# Designing a minibinder for a helix-turn-helix protein

The target was a helix-turn-helix protein from Pseudomonadota, or possibly one domain of it.

Target sequence: MLTHRLKEARIRAGLSQERLGILAGIDEATASPRMNQYERGTHAPDFSLACKFAEVLNVPACYFYTVDDELAELTLSWVKLSCADKEKLLAQVKASIT

Starting binder sequence: SNASPLEYAIDLVRRAGGSPRSLEMLRSMEREGLKMSAEDLAALEAKLRRAPPPTSPEEREEQQDELESDLEVIEYRARQ

Structure prediction before any mutation:
Amino acid sequence: MLTHRLKEARIRAGLSQERLGILAGIDEATASPRMNQYERGTHAPDFSLACKFAEVLNVPACYFYTVDDELAELTLSWVKLSCADKEKLLAQVKASIT
Amino acid sequence: SNASPLEYAIDLVRRAGGSPRSLEMLRSMEREGLKMSAEDLAALEAKLRRAPPPTSPEEREEQQDELESDLEVIEYRARQ
Repeated sequence: MLTHRLKEARIRAGLSQERLGILAGIDEATASPRMNQYERGTHAPDFSLACKFAEVLNVPACYFYTVDDELAELTLSWVKLSCADKEKLLAQVKASIT
Repeated sequence: SNASPLEYAIDLVRRAGGSPRSLEMLRSMEREGLKMSAEDLAALEAKLRRAPPPTSPEEREEQQDELESDLEVIEYRARQ
């Protein structure tokens, strides 16, 4: 998991490490040190926990695993689009690569 | 006149044993002319007053990391 994406998403949501951990279902007594370990990269969350972070932070879970910065930002925009706008975007992209 | 919220926050963090990184974050905000809200200052002060003294080097590091995390959110809000 890319730790800088977790940190950026947390800060944008206005959440401390402790508060994010609690909202994601980590025990209050260990939330702060565990979240710090995840953001420093000394410990990795499993995918189930990463999905909890994504839900709390209102980002797609793939955001945390997307190496390319522009693609990562696109994933943030993607989840905000209507079904119709998603279809239009995909059609435009397909036309552009032909 | 009176010390700004950031000047007061620097003094609070220094007295609470904040890391050099925490102090530099606040001083950087001051140099950039960012303003800390009275609400963020009050929450910071309350948290620092409630924090028990650390009982180990590991616990001290954890408290410093938590403070740095709080300051990151405060800095973000100050930039809005």

All structures and binding outcomes described here were computed by a predictive model, and none was measured.

## The middle of helix 4

The first step made the substitution S69A in the binder's helix 4. S69 had hydrogen-bonded to target R10 and the backbone of Q17, and also rested against Q17. The variant ranked better and became the reference, the best design so far, on which further substitutions were made and judged. A69 kept only the packing. Elsewhere, binder K47, R50 and E66 gained contacts with target S32, E18 and P33, respectively, while E62 left P33 and D65 left N36. The smaller side chain may have let the binder settle differently.

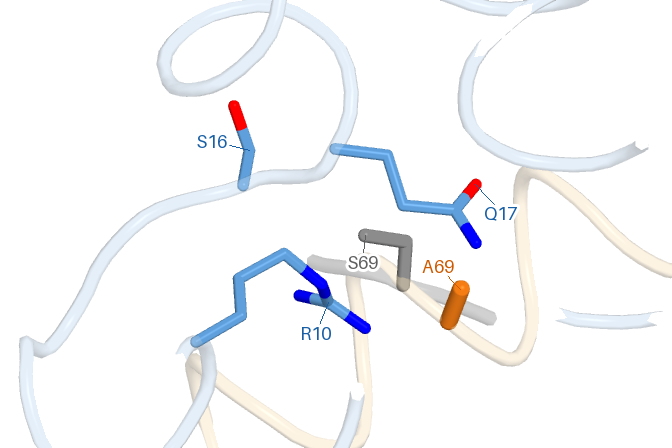
S69A beside target R10, S16 and Q17, with the old side chain gray, the new one orange and target residues blue. These views use one predicted model apiece and draw its polar contacts as dashes; the text follows the consensus of the predictions, so the two can differ.

Step 2 combined A16S, at a helix 1 position with no lasting target contact, with A69S, which replaced the alanine lying against target Q17. The pair ranked worse and was dropped. No reliable binding arrangement emerged. The result agreed with the earlier preference for alanine at 69, although A16S may have contributed.

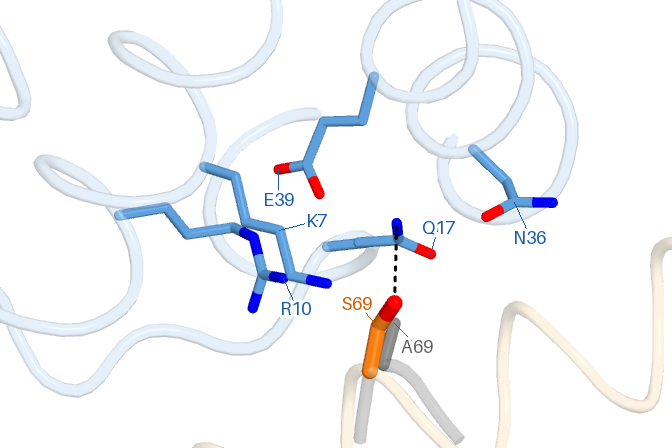
A69S among target K7, R10, Q17, N36 and E39.

Step 3 introduced E72Y and Y76F. In the reference, E72 formed a salt bridge with target K7, and Y76 lay against I11 and R12. The change was computed to be strongly unfavorable, and the binder could not be placed with confidence. Losing the charge that paired with K7 was a plausible cause, but its effect could not be separated from that of removing the hydroxyl at 76.

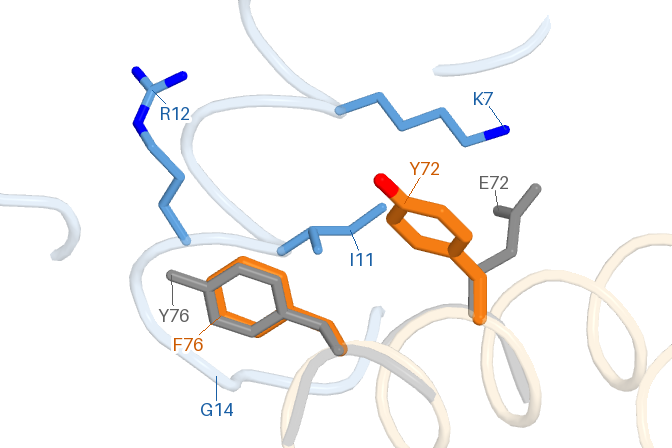
E72Y and Y76F, overlaid on the earlier pose, near target K7, I11, R12 and G14.

Step 4 paired E32Q with D65S. Binder E32, in helix 2, had no regular partner on the target, whereas D65 lay against target R40 and formed a salt bridge with it. This design ranked far better, and both substitutions entered the reference. Q32 also lacked a steady contact, while S65 hydrogen-bonded to target N36. A small neutral hydroxyl costs less to remove from water than a carboxylate, which may have outweighed the lost salt bridge. Neither substitution was tested alone, however.

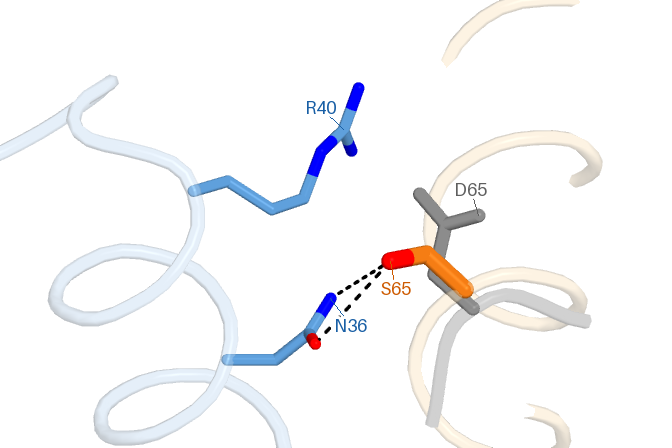
D65S next to target N36 and R40.

In step 5, V73Q replaced a valine nestled against the target loop of G14, L15 and S16. It ranked far worse and was not kept. Q73 still touched G14 and L15 and added hydrogen bonds to R10 and the backbone of I11, but it no longer packed against S16. The loop probably suited a compact nonpolar group, and the new bonds may not have repaid the cost of confining a flexible amide.

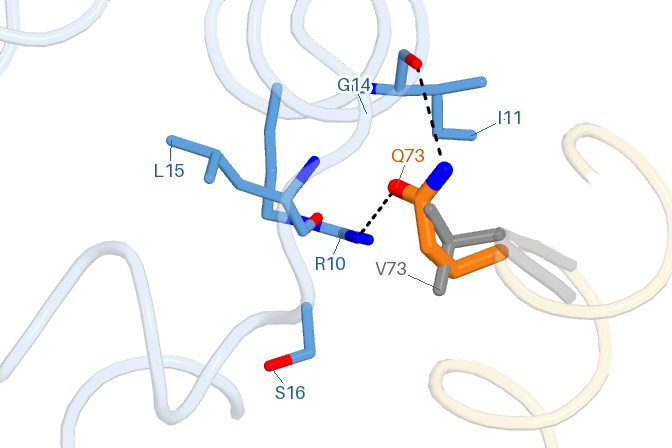
V73Q with target R10, I11, G14, L15 and S16.

Step 6 made A69K and E72N, altering the residues that met target Q17 and K7, respectively. Together they were computed to be highly unfavorable. The prediction gave no dependable complex. Lysine may have been too long for the site or repelled by target R10, while asparagine could not form the salt bridge to K7.

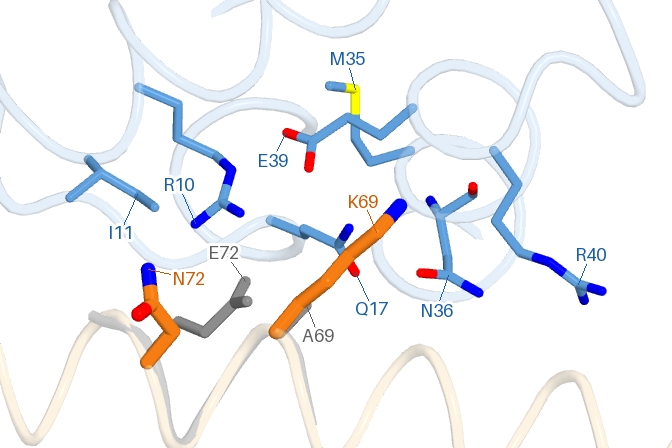
A69K and E72N, overlaid on the earlier pose, near target R10, I11, Q17, N36 and E39.

Step 7 tested D70H at a position that only grazed target S16 and Q17. The variant ranked far worse, so D70 stayed. H70 made just a glancing contact with S16, and so small a difference did not explain the size of the loss.

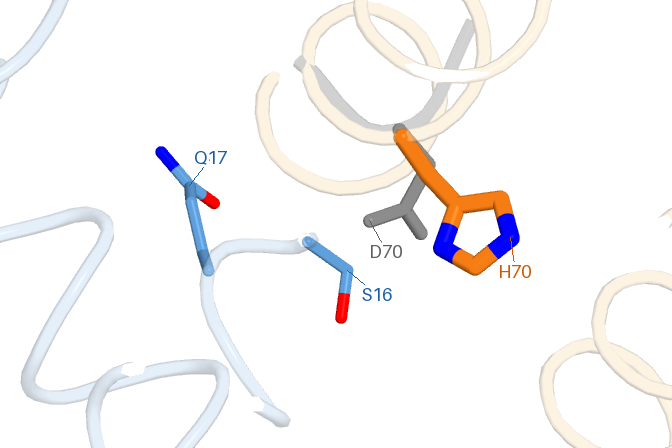
D70H beside target S16 and Q17.

## Around target Q17, S32 and N36

Step 8 combined S65D and E66R. S65 had hydrogen-bonded to target N36, while E66 had hydrogen-bonded to S32 and leaned on P33 and N36. The combination was computed to be strongly unfavorable, leaving the binder's position uncertain. It undid part of step 4 and reversed the charge at 66, and either change could have disrupted this patch of polar contacts.

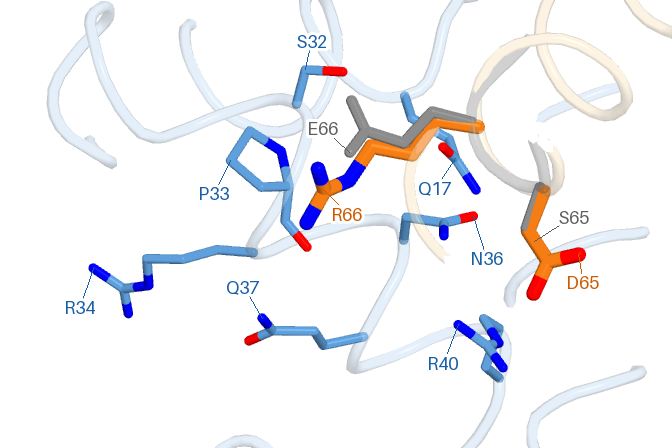
S65D and E66R, overlaid on the earlier pose, near target S32, P33, N36 and R40.

In step 9, A69L alone enlarged the side chain that touched target Q17. It ranked far worse, with no trustworthy placement on the target. Leucine, like alanine, is nonpolar and comfortable in a helix, so bulk was the likely problem. The helix seemed to approach the target too closely here to allow much more than a methyl group.

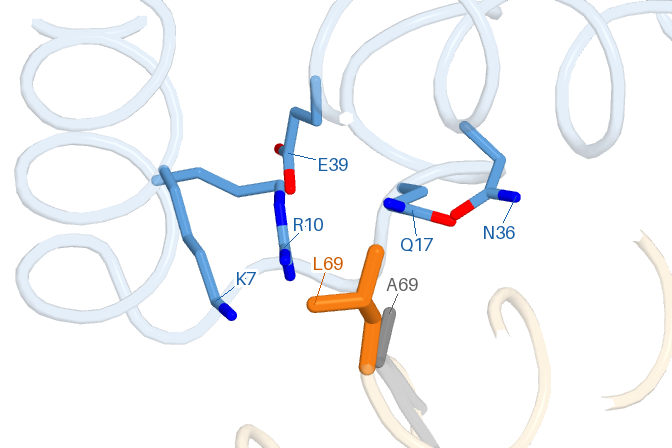
A69L, overlaid on the earlier pose, among target K7, R10, Q17, N36 and E39.

Step 10 made E66F, removing the glutamate that bonded to target S32 and lay along P33 and N36. This was computed to be highly unfavorable, and no clear binding mode remained. Phenylalanine could not accept the hydrogen bond from S32, and its rigid ring may have fitted poorly where a slender chain had been.

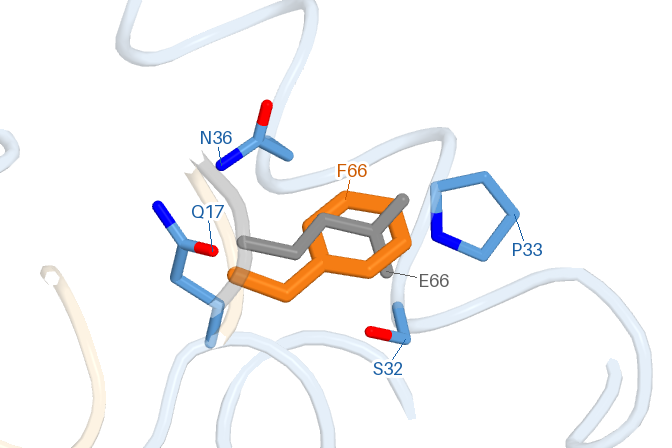
E66F with target Q17, S32, P33 and N36.

## The rim of the interface and beyond

Step 11 introduced R77Q near the end of helix 4, where arginine had hydrogen-bonded to the backbone of target G14. The variant ranked worse and was set aside. Q77 touched G14 without making that bond, suggesting that arginine's longer reach helped to hold the helix against the loop.

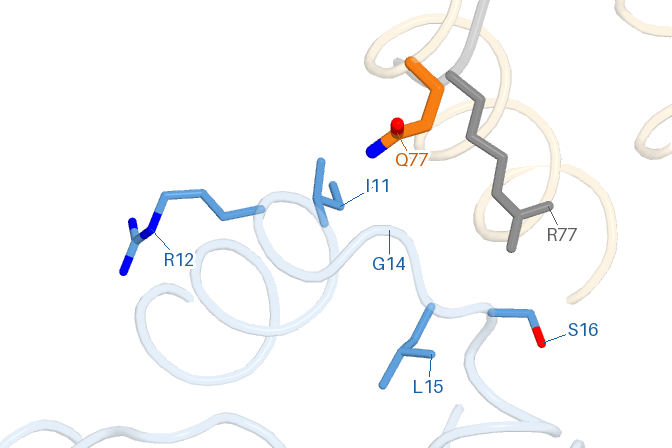
R77Q near target I11, R12, G14, L15 and S16.

Step 12 joined K47M to E72R. K47, in helix 3, had donated a hydrogen bond to target S32, and E72 had paired with target K7. The design ranked far worse than the reference and yielded no well-defined complex. Methionine gave up the hydrogen bond, and arginine probably brought positive charge close to K7, but the share of each remained unknown.

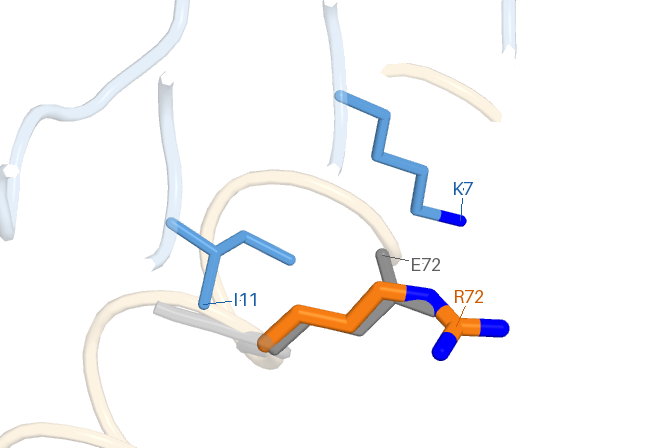
E72R, overlaid on the earlier pose, beside target K7 and I11.

Step 13 made N2G and P5K at the start of helix 1, where neither residue had a persistent target contact. The pair was computed to be favorable and was carried into the reference. G2 and K5 formed no steady contacts either, so the interface offered no explanation. An effect on the binder's own fold or charge was possible.

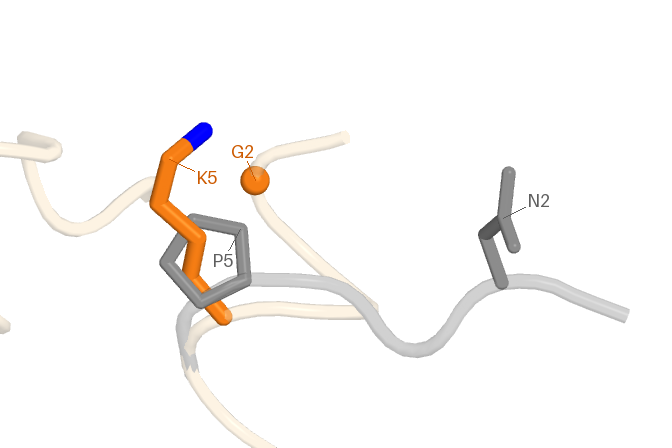
N2G and P5K, with the old binder overlaid on the new pose and no target residue near enough to draw.

## Helix 3 and the neighboring face of helix 4

In step 14, R50K replaced the helix 3 arginine that formed a salt bridge with target E18. It ranked far worse, and R50 was retained. K50 still paired with E18, while binder E62 gained a hydrogen bond to target Q37 and V73 lost its packing against S16. Positive charge alone was apparently insufficient. Arginine's broad guanidinium group may have supported a geometry that lysine could not reproduce.

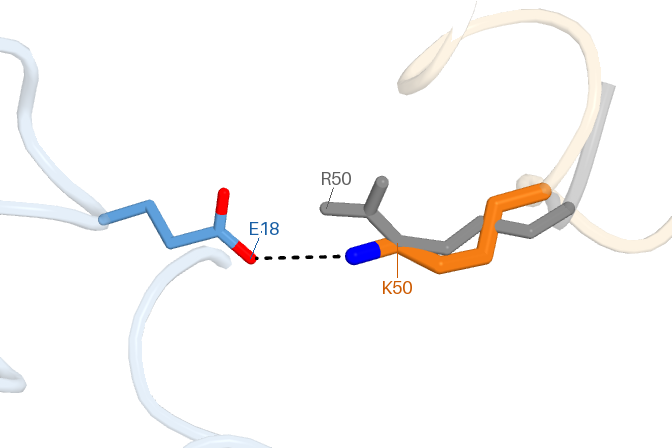
R50K opposite target E18.

Step 15 combined S65T, at the serine bonded to target N36, with A69M, at the alanine against Q17. The result was computed to be strongly unfavorable, and the binder found no convincing position. Both substitutions added bulk. Crowding at 69 would have matched the leucine result, so the tolerance for threonine at 65 remained an open question.

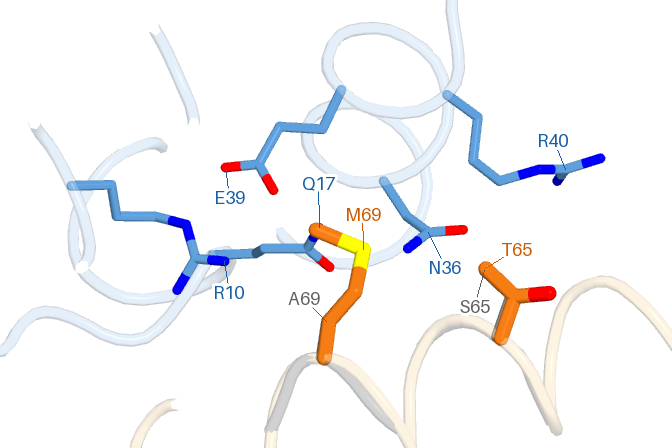
S65T and A69M, overlaid on the earlier pose, near target R10, Q17, N36, E39 and R40.

Step 16 made S65D and V73M, changing the partner of target N36 and the valine on the loop from G14 to S16. This variant ranked far worse, and its predicted placement was unreliable. Aspartate may have suited position 65 less well than serine, or methionine may have been too long for the loop. Both readings agreed with earlier steps.

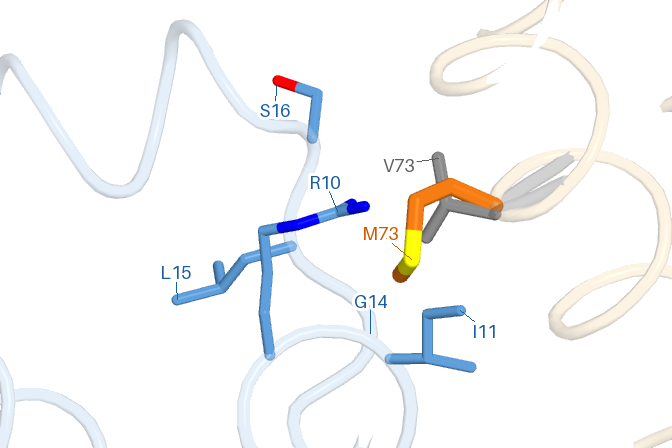
V73M, overlaid on the earlier pose, with target R10, I11, G14, L15 and S16.

Step 17 tested R50H at the salt bridge with target E18. It was computed to be highly unfavorable, leaving the reference unchanged. H50, shorter and mostly uncharged, kept no regular target contact. As with lysine, binder E62 bonded to target Q37 and V73 came away from S16. Since both replacements fared poorly, with or without the salt bridge, arginine's length and shape probably mattered to how the binder sat.

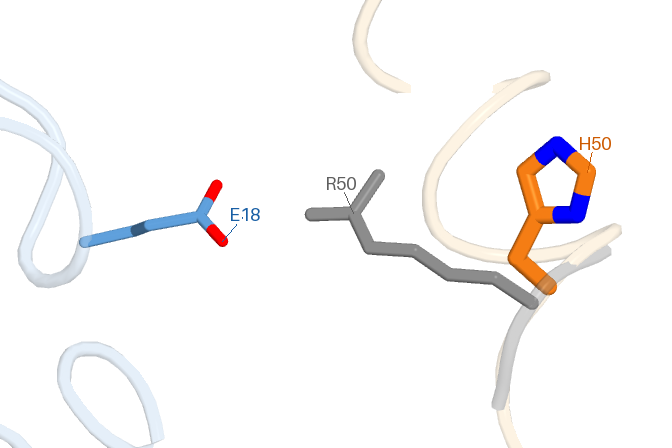
R50H opposite target E18.

Step 18 introduced E62L in helix 4, where glutamate had only brushed target N36, Q37 and R40. The variant ranked better and became the reference. L62 packed against P33 and N36, and binder S65 gained a backbone hydrogen bond with N36. Leucine likely offered the proline ring a more suitable nonpolar surface than a loosely engaged carboxylate had.

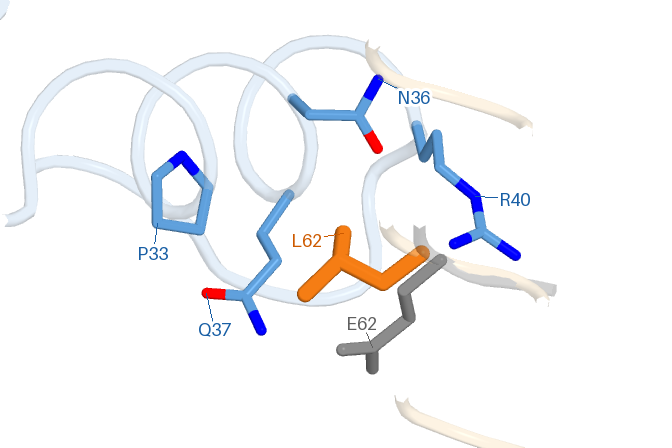
E62L beside target P33, N36, Q37 and R40.

## The interface as a whole

The best design carried N2G, P5K, E32Q, E62L, D65S and S69A. It ranked far better than the starting binder, and its interface was predicted with confidence.

Final sequence: SGASKLEYAIDLVRRAGGSPRSLEMLRSMERQGLKMSAEDLAALEAKLRRAPPPTSPEERELQQSELEADLEVIEYRARQ

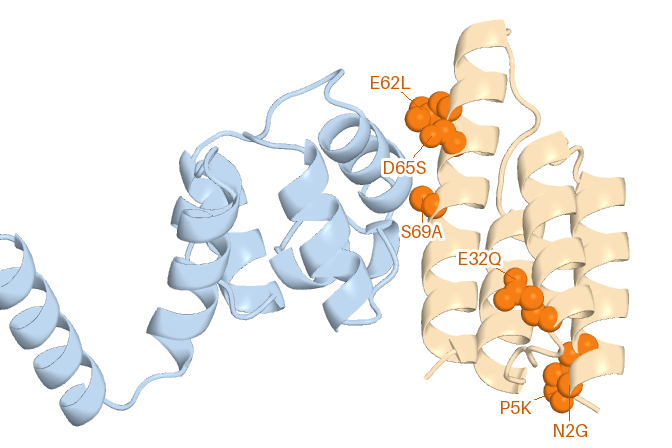
The whole final complex, with the target pale blue, the binder pale orange and side chains that differ from the start as orange spheres.

The predictions favored a binder that laid one face of helix 4 closely against the target. That face did best with nonpolar side chains sized to their sites: leucine at 62 against target P33 and N36, alanine at 69 against Q17, and valine at 73 on the loop from G14 to S16. The aromatic Y76 covered target I11 and R12, though it was never varied alone.

Polar contacts completed the modelled interface. Single substitutions supported keeping glutamate at 66 for target S32, arginine at 77 for the G14 backbone, and arginine specifically at 50 for E18. Serine at 65 for target N36, glutamate at 72 for K7 and lysine at 47 for S32 also appeared worth keeping, on evidence from paired substitutions only.

The predictions disfavored added bulk at 69, a longer polar chain at 73, an aromatic ring at 66, histidine at 70, and every combination that removed the negative charge at 72. Extra hydrogen bonds did not ensure a better rank, and close fit appeared to be the surer guide to predicted binding.